The target is a DUF3954 domain-containing protein from Bacillus.

Target sequence: MEVKERKTLVVGDKLMALHDEKLFDHVTKDKVYPVMKVTGTGFYIVNDNGVECFPIGVRFKIITE

Starting antibody Fv, with heavy and light chains each numbered sequentially: VH: EVQLVQSGAEVKKPGESLKISCKGSGYTFTHYIIGWVRQMPGKGLEWMGDIDLEDSDTTYSEKFKVQVTISADKSISTAYLQWSSLKASDTAMYYCARGAPSSPFSNSVLFDYWGQGTLVTVSS VL: DIVMTQTPLSLSVTPGQPASISCRSSQSLLYGEGDSLLHWYLQKPGQSPQLLIYKVSNRFSGVPDRFSGSGSGTDFTLKISRVEAEDVGVYYCSQSYTDPPTFGQGTKVEIK

Here is the predicted structure of the unmutated complex.
Amino acid sequence: MEVKERKTLVVGDKLMALHDEKLFDHVTKDKVYPVMKVTGTGFYIVNDNGVECFPIGVRFKIITE
Amino acid sequence: EVQLVQSGAEVKKPGESLKISCKGSGYTFTHYIIGWVRQMPGKGLEWMGDIDLEDSDTTYSEKFKVQVTISADKSISTAYLQWSSLKASDTAMYYCARGAPSSPFSNSVLFDYWGQGTLVTVSS
Amino acid sequence: DIVMTQTPLSLSVTPGQPASISCRSSQSLLYGEGDSLLHWYLQKPGQSPQLLIYKVSNRFSGVPDRFSGSGSGTDFTLKISRVEAEDVGVYYCSQSYTDPPTFGQGTKVEIK
């Protein structure tokens, strides 16, 4: 299920990257990234470089099961 | 290599229709947004609108939403900007740009790669 | 809409000297802890715009390290530590915090 709405995420939610992103915040297609932190305006993952970041340039799917 | 190639310059008269194109290559076209940006002669950049190629959802600037139509043909990785009736005030450079989502859940965009521009001249 | 205001609108610089461009937003662009969705573009003469800096301070691929960005919230600065001839053009700040994305008016940088 693809999500375009803000503020439905909680820490521990699992996000699967829908495509590679190698220009900005470095994620790999089909890899699952848990939400590490949620703020009032965003959320953070740990990218492929081990950096906690608010990811840009890539779309995610929430893994519900 | 990511490339956006736009259709060639156009010289038109007021009242004529026009459809210009932007073809993306070197990446998966349907994963990104294509935005259109106007630059009037000697002026700055104005966002006109964009199309999310995943679901074909379009978003328009209030200034432009009744003046232009944004569309795409995913089978040939091409986005379009079109006017049904051009005005002299439409004379400008028009850029397409690839929009990287600035949030995974929003259509607000950062433009990472730009087309070469299409000069549209409308004069009687 | 978030209004982006650049100062100065024009800047004439002696080669090898620094340059500084200010950008202010009408609303905070801050999200999370210290991240702001503020970006810089350069349009060289006769060329299309190109991404220079994203998220305030991150240089896009191929951008020389003499370009740096700073700021947070509503006040942002682009600096060129030593201006070179290839740096001439119009610099635009832009926000991607909310729809619609908006640009500053541009700052024209020239060599004198």
């Amino acid at each position: 299920m693809e999500v375009k709405e803000r503020k439905t995420l909680v820490v521990g939610d699992k996000l699967m990257a829908l495509h590679d992103e190698k220009l900005f915040d470095h994620v790999t297609k089909d890899k699952v990234y848990p939400v590490m932190k949620v703020t009032g305006t965003g959320f953070y993952i740990v990218n492929d470089n081990g950096v906690e970041c608010f990811p840009i340039g890539v779309r995610f799917k929430i893994i519900t099961e | 290599e990511v490339q956006l190639v736009q259709s060639g310059a156009e010289v038109k008269k007021p009242g004529e229709s026009l459809k210009i194109s932007c073809k993306g290559s070197g990446y998966t076209f349907t994963h990104y947004i294509i935005g259109w940006v106007r630059q009037m002669p000697g002026k700055g950049l104005e966002w006109m609108g964009d199309i999310d190629l995943e679901d074909s959802d379009t978003t328009y600037s209030e200034k432009f939403k009744v003046q232009v139509t944004i569309s795409a043909d995913k089978s040939i990785s091409t986005a379009y900007l079109q006017w049904s009736s051009l005005k002299a005030s439409d004379t400008a450079m028009y850029y397409c740009a690839r929009g990287a989502p600035s949030s995974p859940f929003s259509n607000s965009v950062l433009f990472d790669y730009w087309g070469q521009g299409t000069l549209v001249t409308v004069s009687s | 809409d978030i209004v982006m205001t650049q100062t100065p609108l024009s800047l004439s610089v002696t080669p090898g000297q620094p340059a500084s461009i200010s950008c202010r937003s009408s609303q905070s662009l801050l999200y999370g802890e210290g991240d702001s969705l503020l970006h810089w573009y350069l349009q060289k003469p006769g060329q299309s715009p190109q991404l220079l800096i994203y998220k305030v301070s991150n240089r896009f691929s191929g951008v020389p390290d003499r370009f740096s960005g700073s700021g947070s919230g509503t006040d942002f600065t682009l600096k060129i530590s030593r201006v070179e001839a290839e740096d001439v053009g119009v610099y635009y700040c832009s926000q991607s915090y909310t729809d619609p994305p908006t640009f500053g008016q541009g700052t024209k940088v020239e060599i004198k």

Every structure and binding outcome here was computed rather than measured.

## Variant 1

Heavy Phe105→Tyr with heavy Ser108→Pro lowered predicted affinity relative to the starting design, the first incumbent. In CDR-H3, Phe105 had rested against target Leu9 and Phe43, while Ser108 had no steady partner. The variant could not be placed reliably on the target. A hydroxyl may have been unwelcome on that greasy patch, or proline may have distorted the loop.

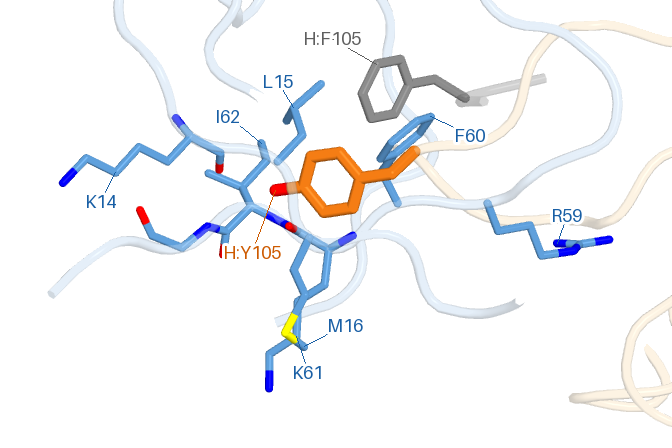
Heavy Phe105→Tyr is overlaid on the earlier pose, with the old side chain gray, the new one orange, and target residues including Leu15, Phe60 and Ile62 blue. The close-ups each come from a single predicted structure, whose polar contacts are dashed; only those that persist from model to model count as bonds in the text.

## Variant 2

The binder bearing heavy His31→Glu and light Gly32→Tyr was predicted to engage the target less tightly than the incumbent. Heavy His31 had touched target His19 and made a backbone hydrogen bond to target Arg59, while the light Gly32 backbone had bonded to target Thr41. No dependable pose emerged. Glycine allows tight turns, so tyrosine may have strained CDR-L1.

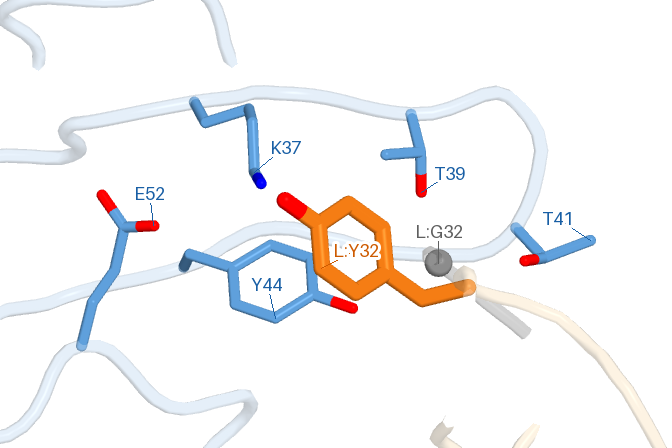
Light Gly32→Tyr is overlaid on the earlier pose beside target Thr39, Thr41 and Tyr44.

## Variant 3

Heavy Arg98→Lys and heavy Pro101→Asn together undermined the modelled interaction. Arg98 had only grazed target Leu23, but Pro101 had lain against target Gly57 and Arg59, with a main-chain hydrogen bond to Gly57. Losing the rigid ring might have loosened CDR-H3, although the new geometry was too uncertain to tell.

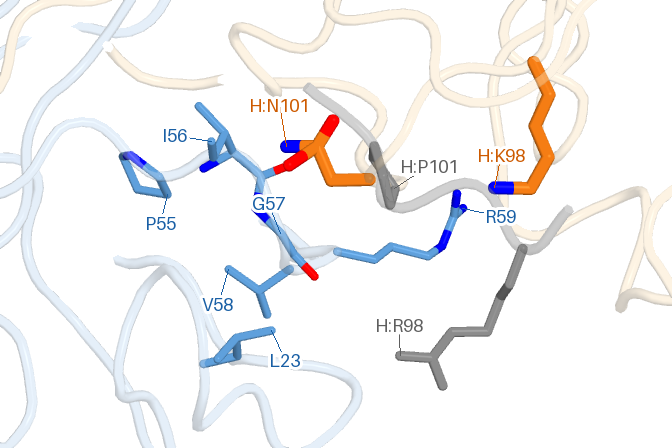
Heavy Pro101→Asn and Arg98→Lys appear with target Leu23, Gly57 and Arg59.

## Variant 4

After heavy His31→Phe, heavy Asp52→Asn and light Tyr31→Pro, predicted binding was reduced, and the pose was unresolved. Heavy Asp52 had formed salt bridges with target Lys4 and Arg59, which a neutral amide cannot do. Light Tyr31 had covered target Thr41 and Phe54, and heavy His31 had met target His19, so any of the mutations could have contributed.

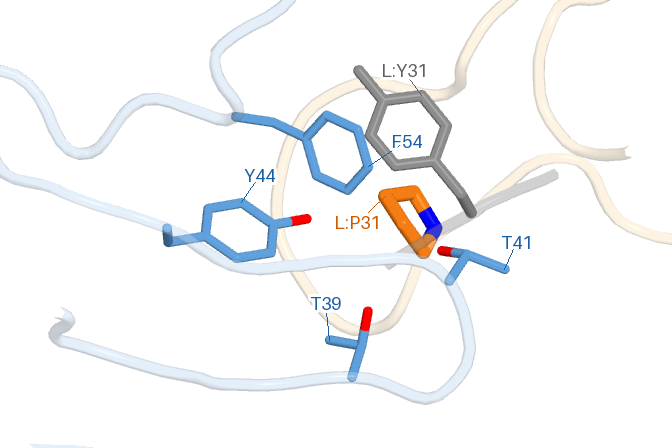
Light Tyr31→Pro is shown with target Thr41, Tyr44 and Phe54.

## Variant 5

The effect of heavy Asp52→Pro with heavy Phe105→Ile was to lower computed affinity. No trustworthy placement was found. Proline removed the CDR-H2 charge that had paired with target Lys4 and Arg59. Isoleucine kept position 105 hydrophobic, but its branched shape may have fitted target Leu9 and Phe43 less well than a flat ring.

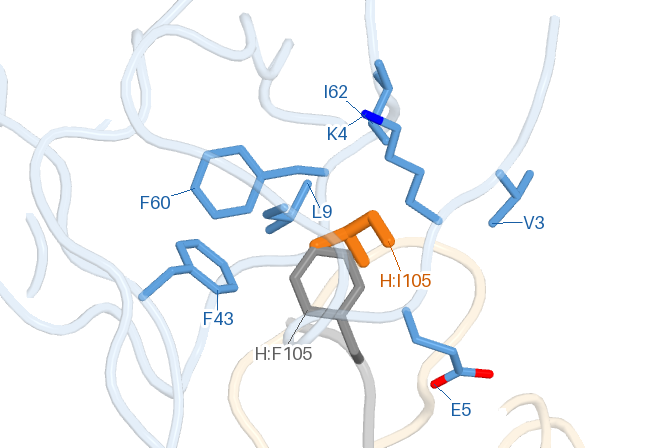
Heavy Phe105→Ile is shown with target Leu9, Phe43 and Phe60.

## Variant 6

Carrying heavy His31→Asp, Tyr32→Asp and Ala100→Pro, the binder was expected to hold the target less tightly than the incumbent. Both CDR-H1 rings had leaned on target His19, and Ala100 on target Phe24. The new contacts were undetermined, but neighbouring aspartates offer little packing surface and are costly to take out of water, which may have mattered.

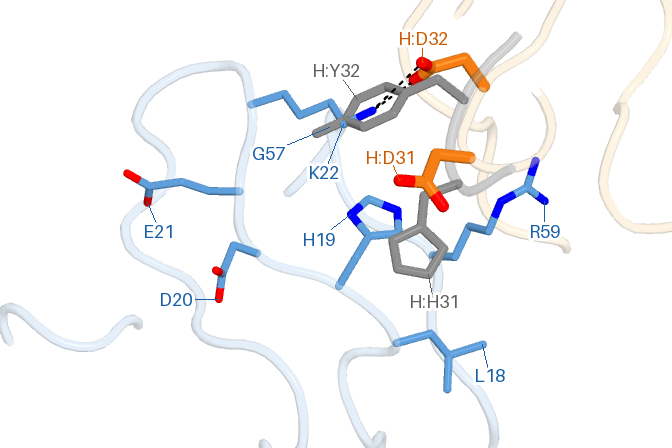
Heavy His31→Asp and Tyr32→Asp appear with target His19, Asp20 and Glu21.

## Variant 7

With heavy Pro101→Ala and heavy Phe105→Thr, the predicted interaction was weakened, and no clear binding mode remained. Pro101 had contacted target Gly57 and Arg59, and Phe105 target Leu9 and Phe43. Small, polar threonine was probably a poor cover for that hydrophobic pair, though its effect could not be separated from alanine's.

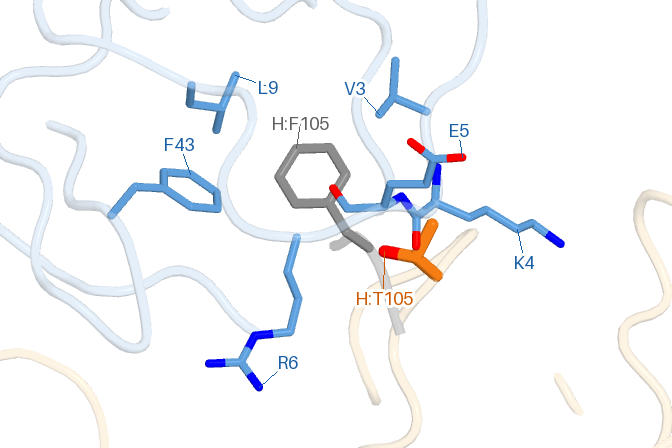
Heavy Phe105→Thr is overlaid on the earlier pose near target Arg6, Leu9 and Phe43.

## Variant 8

Following heavy His31→Asn, light Tyr31→Glu and light Asp35→Glu, predicted binding improved, and this variant became the incumbent.

Light Tyr31 had simply lain against target Thr41 and Phe54. Glu31 kept those contacts and added hydrogen bonds to target Thr39 and Thr41, plus a backbone bond to target Tyr44. A carboxylate is a good acceptor for threonine hydroxyls, which plausibly explains the fit. Light Glu35, longer than aspartate, exchanged a hydrogen bond to target Tyr44 for one to the backbone of target Phe54.

Heavy Asn31 preserved histidine's contacts with target His19 and Arg59. Elsewhere, heavy Glu54 gained a salt bridge to target Lys4, while light Glu33 lost its links to target Lys37 and Tyr44. The contacts pointed toward CDR-L1 as the source of the gain, but no mutation was tested alone.

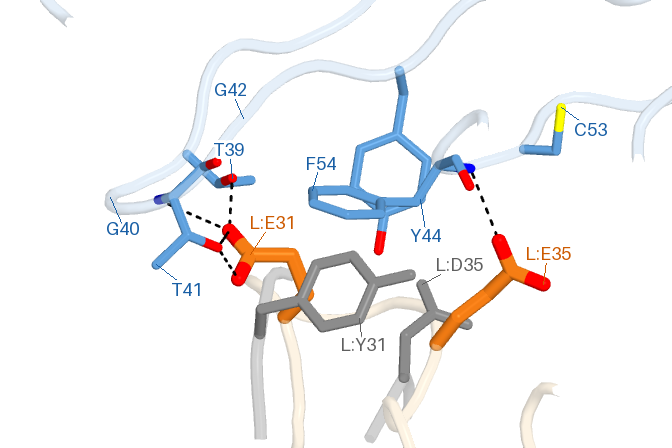
Light Tyr31→Glu and Asp35→Glu appear with target Thr39, Thr41, Tyr44 and Phe54.

## Variant 9

Heavy Asn31→Phe, Asp52→Asn and Glu54→Tyr sharply lowered predicted affinity, leaving no reliable pose. In the incumbent, Asp52 had paired with target Arg59, and Glu54 with target Lys4 despite the like charge of target Glu2 nearby. Neutralizing both acids presumably sacrificed those attractions, and phenylalanine may have crowded the place Asn31 had occupied beside target His19.

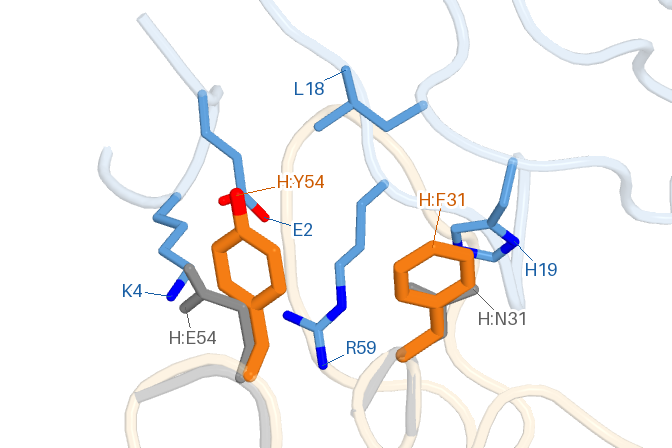
Heavy Asn31→Phe and Glu54→Tyr are overlaid on the earlier pose near target Lys4, His19 and Arg59.

## Variant 10

The binder with heavy Asn31→Asp, light Glu31→Tyr and light Leu37→Val was modelled as binding far less tightly than the incumbent. Its placement was uncertain. The reversion removed the carboxylate that had bonded to target Thr39 and Thr41, valine shortened a side chain that had reached target Phe54, and aspartate charged a position beside target His19. These costs may have added up.

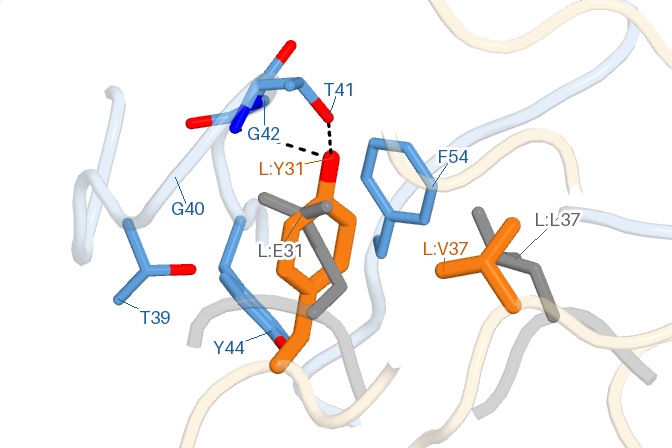
Light Glu31→Tyr and Leu37→Val appear with target Thr39, Thr41 and Phe54.

## Variant 11

Owing to heavy Tyr32→Leu and heavy Phe105→Tyr, the computed interaction was undermined. Tyr32 had only brushed target His19, Gly57 and Arg59, whereas Leu32 settled against target Glu21 and Leu23, and heavy Asn31 gained a hydrogen bond to that glutamate.

Tyr105 retained target Arg6, Leu9, Thr41 and Gly42 but lost phenylalanine's contacts with target Glu5, Val38 and Phe43. The lost hydrophobic packing may have outweighed the gains in CDR-H1, a reading consistent with the earlier replacements of Phe105.

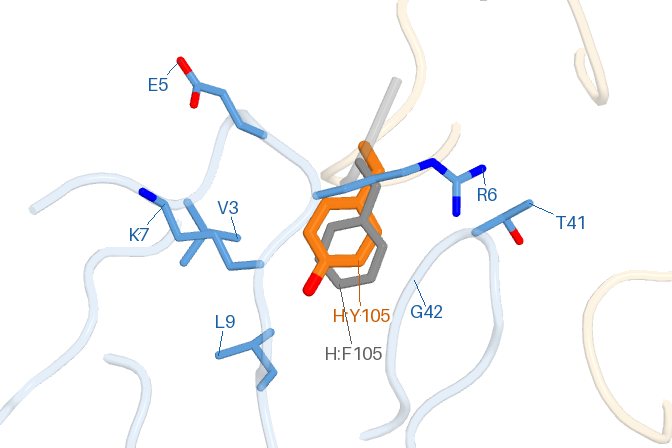
Heavy Phe105→Tyr is shown with target Arg6, Leu9, Thr41 and Gly42.

## Variant 12

After heavy Pro101→Trp, heavy Ser102→Asp and light Tyr54→Phe, expected binding was greatly reduced, with no convincing pose. Tryptophan may have been too large for proline's place against target Gly57 and Arg59. Aspartate put a charge where serine had skimmed hydrophobic target Phe54 and Ile56. Light Tyr54 had both touched target Phe24 and bonded to its backbone, and phenylalanine has no hydroxyl to offer.

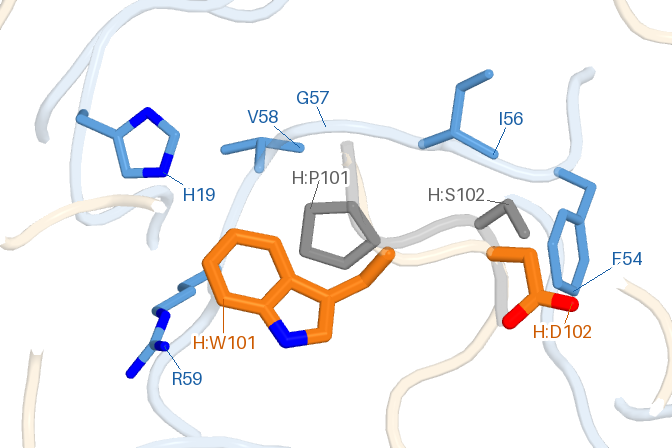
Heavy Pro101→Trp and Ser102→Asp appear with target Phe54, Ile56, Gly57 and Arg59.

## Variant 13

Heavy Ser103→Gly with light Leu37→Trp caused a large drop in predicted affinity. Ser103 had hydrogen-bonded to the backbone of target Thr41, and Leu37 had sat against target Phe54. Glycine may have cost that bond and slackened CDR-H3, while tryptophan may have overfilled leucine's space, but no dependable structure was available to check either idea.

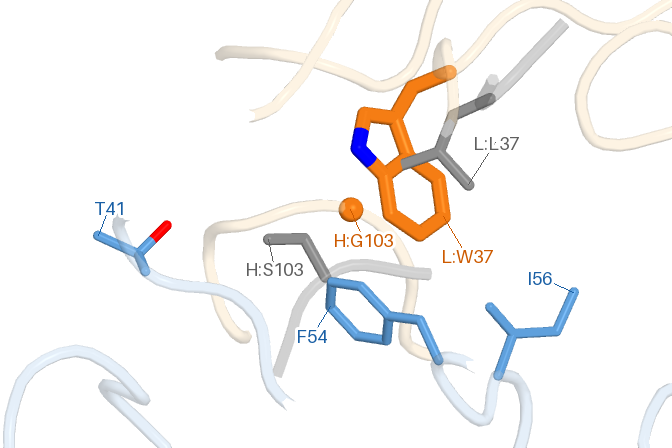
Heavy Ser103→Gly and light Leu37→Trp appear with target Thr41, Phe54 and Ile56.

## Variant 14

Bearing light Glu31→Tyr and light Glu35→Met, the binder was predicted to grip less tightly than the incumbent. Tyr31 lay against target Thr41, Gly42 and Phe54 and bonded to the Thr41 backbone, but lacked glutamate's bonds to target Thr39 and Tyr44. Met35 touched target Phe54 without the hydrogen bond Glu35 had made there. Together, the changes suggested that this patch rewards polar partners over added bulk.

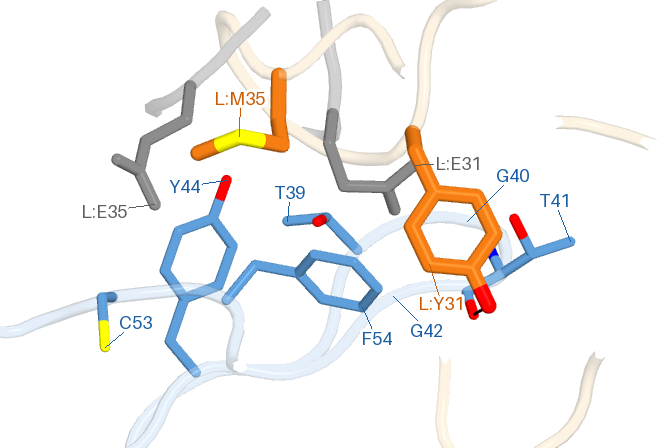
Light Glu31→Tyr and Glu35→Met appear with target Thr39, Thr41, Tyr44 and Phe54.

## Variant 15

Heavy Ser103→Thr and heavy Asp112→Phe severely undermined the modelled interaction, and the complex had no well-defined arrangement. Threonine kept a hydroxyl, but its extra methyl may have obstructed the bond Ser103 had made to the backbone of target Thr41. Asp112 had contacted target Phe24, where a ring might seem attractive, yet there may have been no room for one.

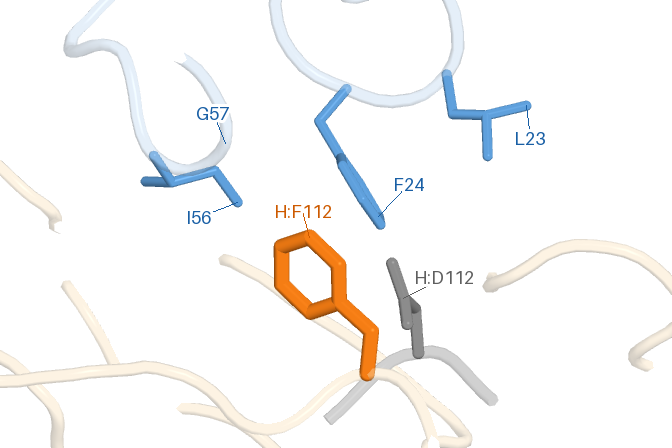
Heavy Asp112→Phe is shown with target Leu23, Phe24 and Ile56.

## Variant 16

After heavy Pro101→Ser and light Asp99→Phe, computed binding improved, and both mutations passed into the new incumbent. Ser101 gave up proline's main-chain bond to target Gly57 and only skirted target Ile56 through Arg59. In CDR-L3, Phe99 reached target Val3, where aspartate had made no lasting contact.

The pose also shifted. Heavy Ser102 now met target Phe43 and bonded to the backbone of target Pro55, and heavy Asp57 touched target Lys4. Heavy Glu54 lost both its repulsive pairing with target Glu2 and its salt bridge to target Lys4, and light Lys55 lost its bridge to target Asp25.

Serine may have let CDR-H3 settle differently. However, variants with asparagine, alanine or tryptophan there had fared worse, so removing proline was no guarantee, and light Phe99 could equally have mattered.

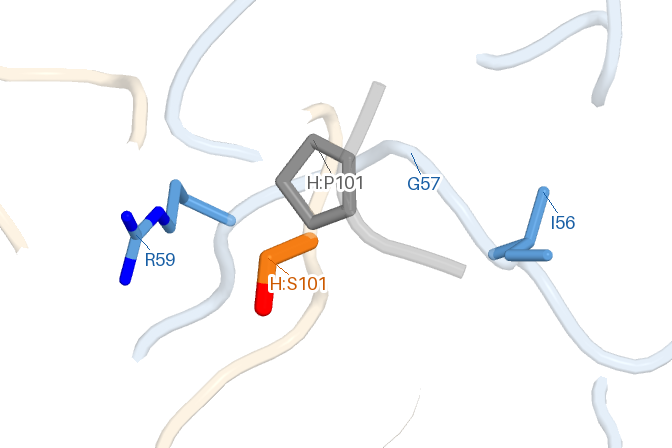
Heavy Pro101→Ser is shown with target Ile56, Gly57 and Arg59.

## Variant 17

Heavy Phe111→Tyr with light Tyr54→Val raised predicted affinity, and the variant replaced the incumbent. Heavy position 111 had no steady target contact before or after. In the light framework, Val54 stayed against target Phe24 but lost tyrosine's bond to the backbone of target Leu23.

Elsewhere, heavy Tyr32 gained contact with target His19, and heavy Phe105 with target Leu15, while heavy Asp57, Ser106 and Asp112 lost their packing against target Lys4, Phe54 and Phe24, respectively. Contacts at the mutated sites did not explain the improvement, which may have come from an indirect adjustment of the loops.

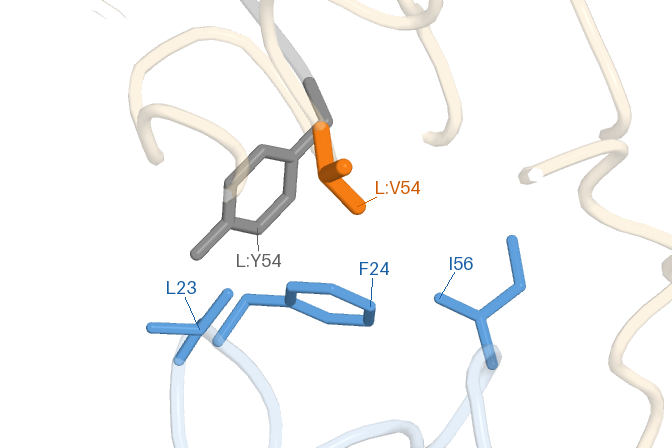
Light Tyr54→Val is shown with target Leu23, Phe24 and Ile56.

## The resulting design

Variant 17 was the best overall, with a confidently modelled interface and far better predicted binding than the start. It carried heavy His31→Asn, Pro101→Ser and Phe111→Tyr, together with light Tyr31→Glu, Asp35→Glu, Tyr54→Val and Asp99→Phe.

Final sequence: VH: EVQLVQSGAEVKKPGESLKISCKGSGYTFTNYIIGWVRQMPGKGLEWMGDIDLEDSDTTYSEKFKVQVTISADKSISTAYLQWSSLKASDTAMYYCARGASSSPFSNSVLYDYWGQGTLVTVSS VL: DIVMTQTPLSLSVTPGQPASISCRSSQSLLEGEGESLLHWYLQKPGQSPQLLIVKVSNRFSGVPDRFSGSGSGTDFTLKISRVEAEDVGVYYCSQSYTFPPTFGQGTKVEIK

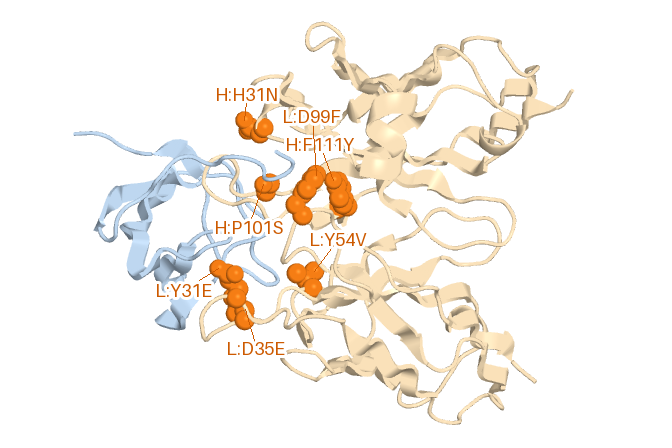
The whole final complex shows the target in pale blue and the binder in pale orange, with side chains that differ from the start as orange spheres.

The predictions favored a hydrophobic anchor at heavy 105, where phenylalanine ended up among target Leu9, Leu15, Phe43, Phe60 and Ile62. Small polar neighbours, heavy Ser102, Ser106 and Asn107, bonded to the target's backbone. Target Phe24 took further nonpolar cover from heavy Leu110 and light Val54 and Phe60, while light Leu37 met target Phe54.

Around these patches, the predictions favored glutamates at light 31 and 35 for hydrogen bonds to target Thr39, Thr41, Tyr44 and the Phe54 backbone. They also favored keeping an acid at heavy 52 opposite target Arg59, and light Lys55 was again paired with target Asp25 in the final model.

Because mutations always came in groups, the warnings apply to combinations. The predictions disfavored those that replaced heavy Phe105 or Ser103, removed the charge at heavy 52, traded the CDR-L1 glutamates for less polar residues, or put large rings at heavy 31, 101 or 112 or at light 32 or 37.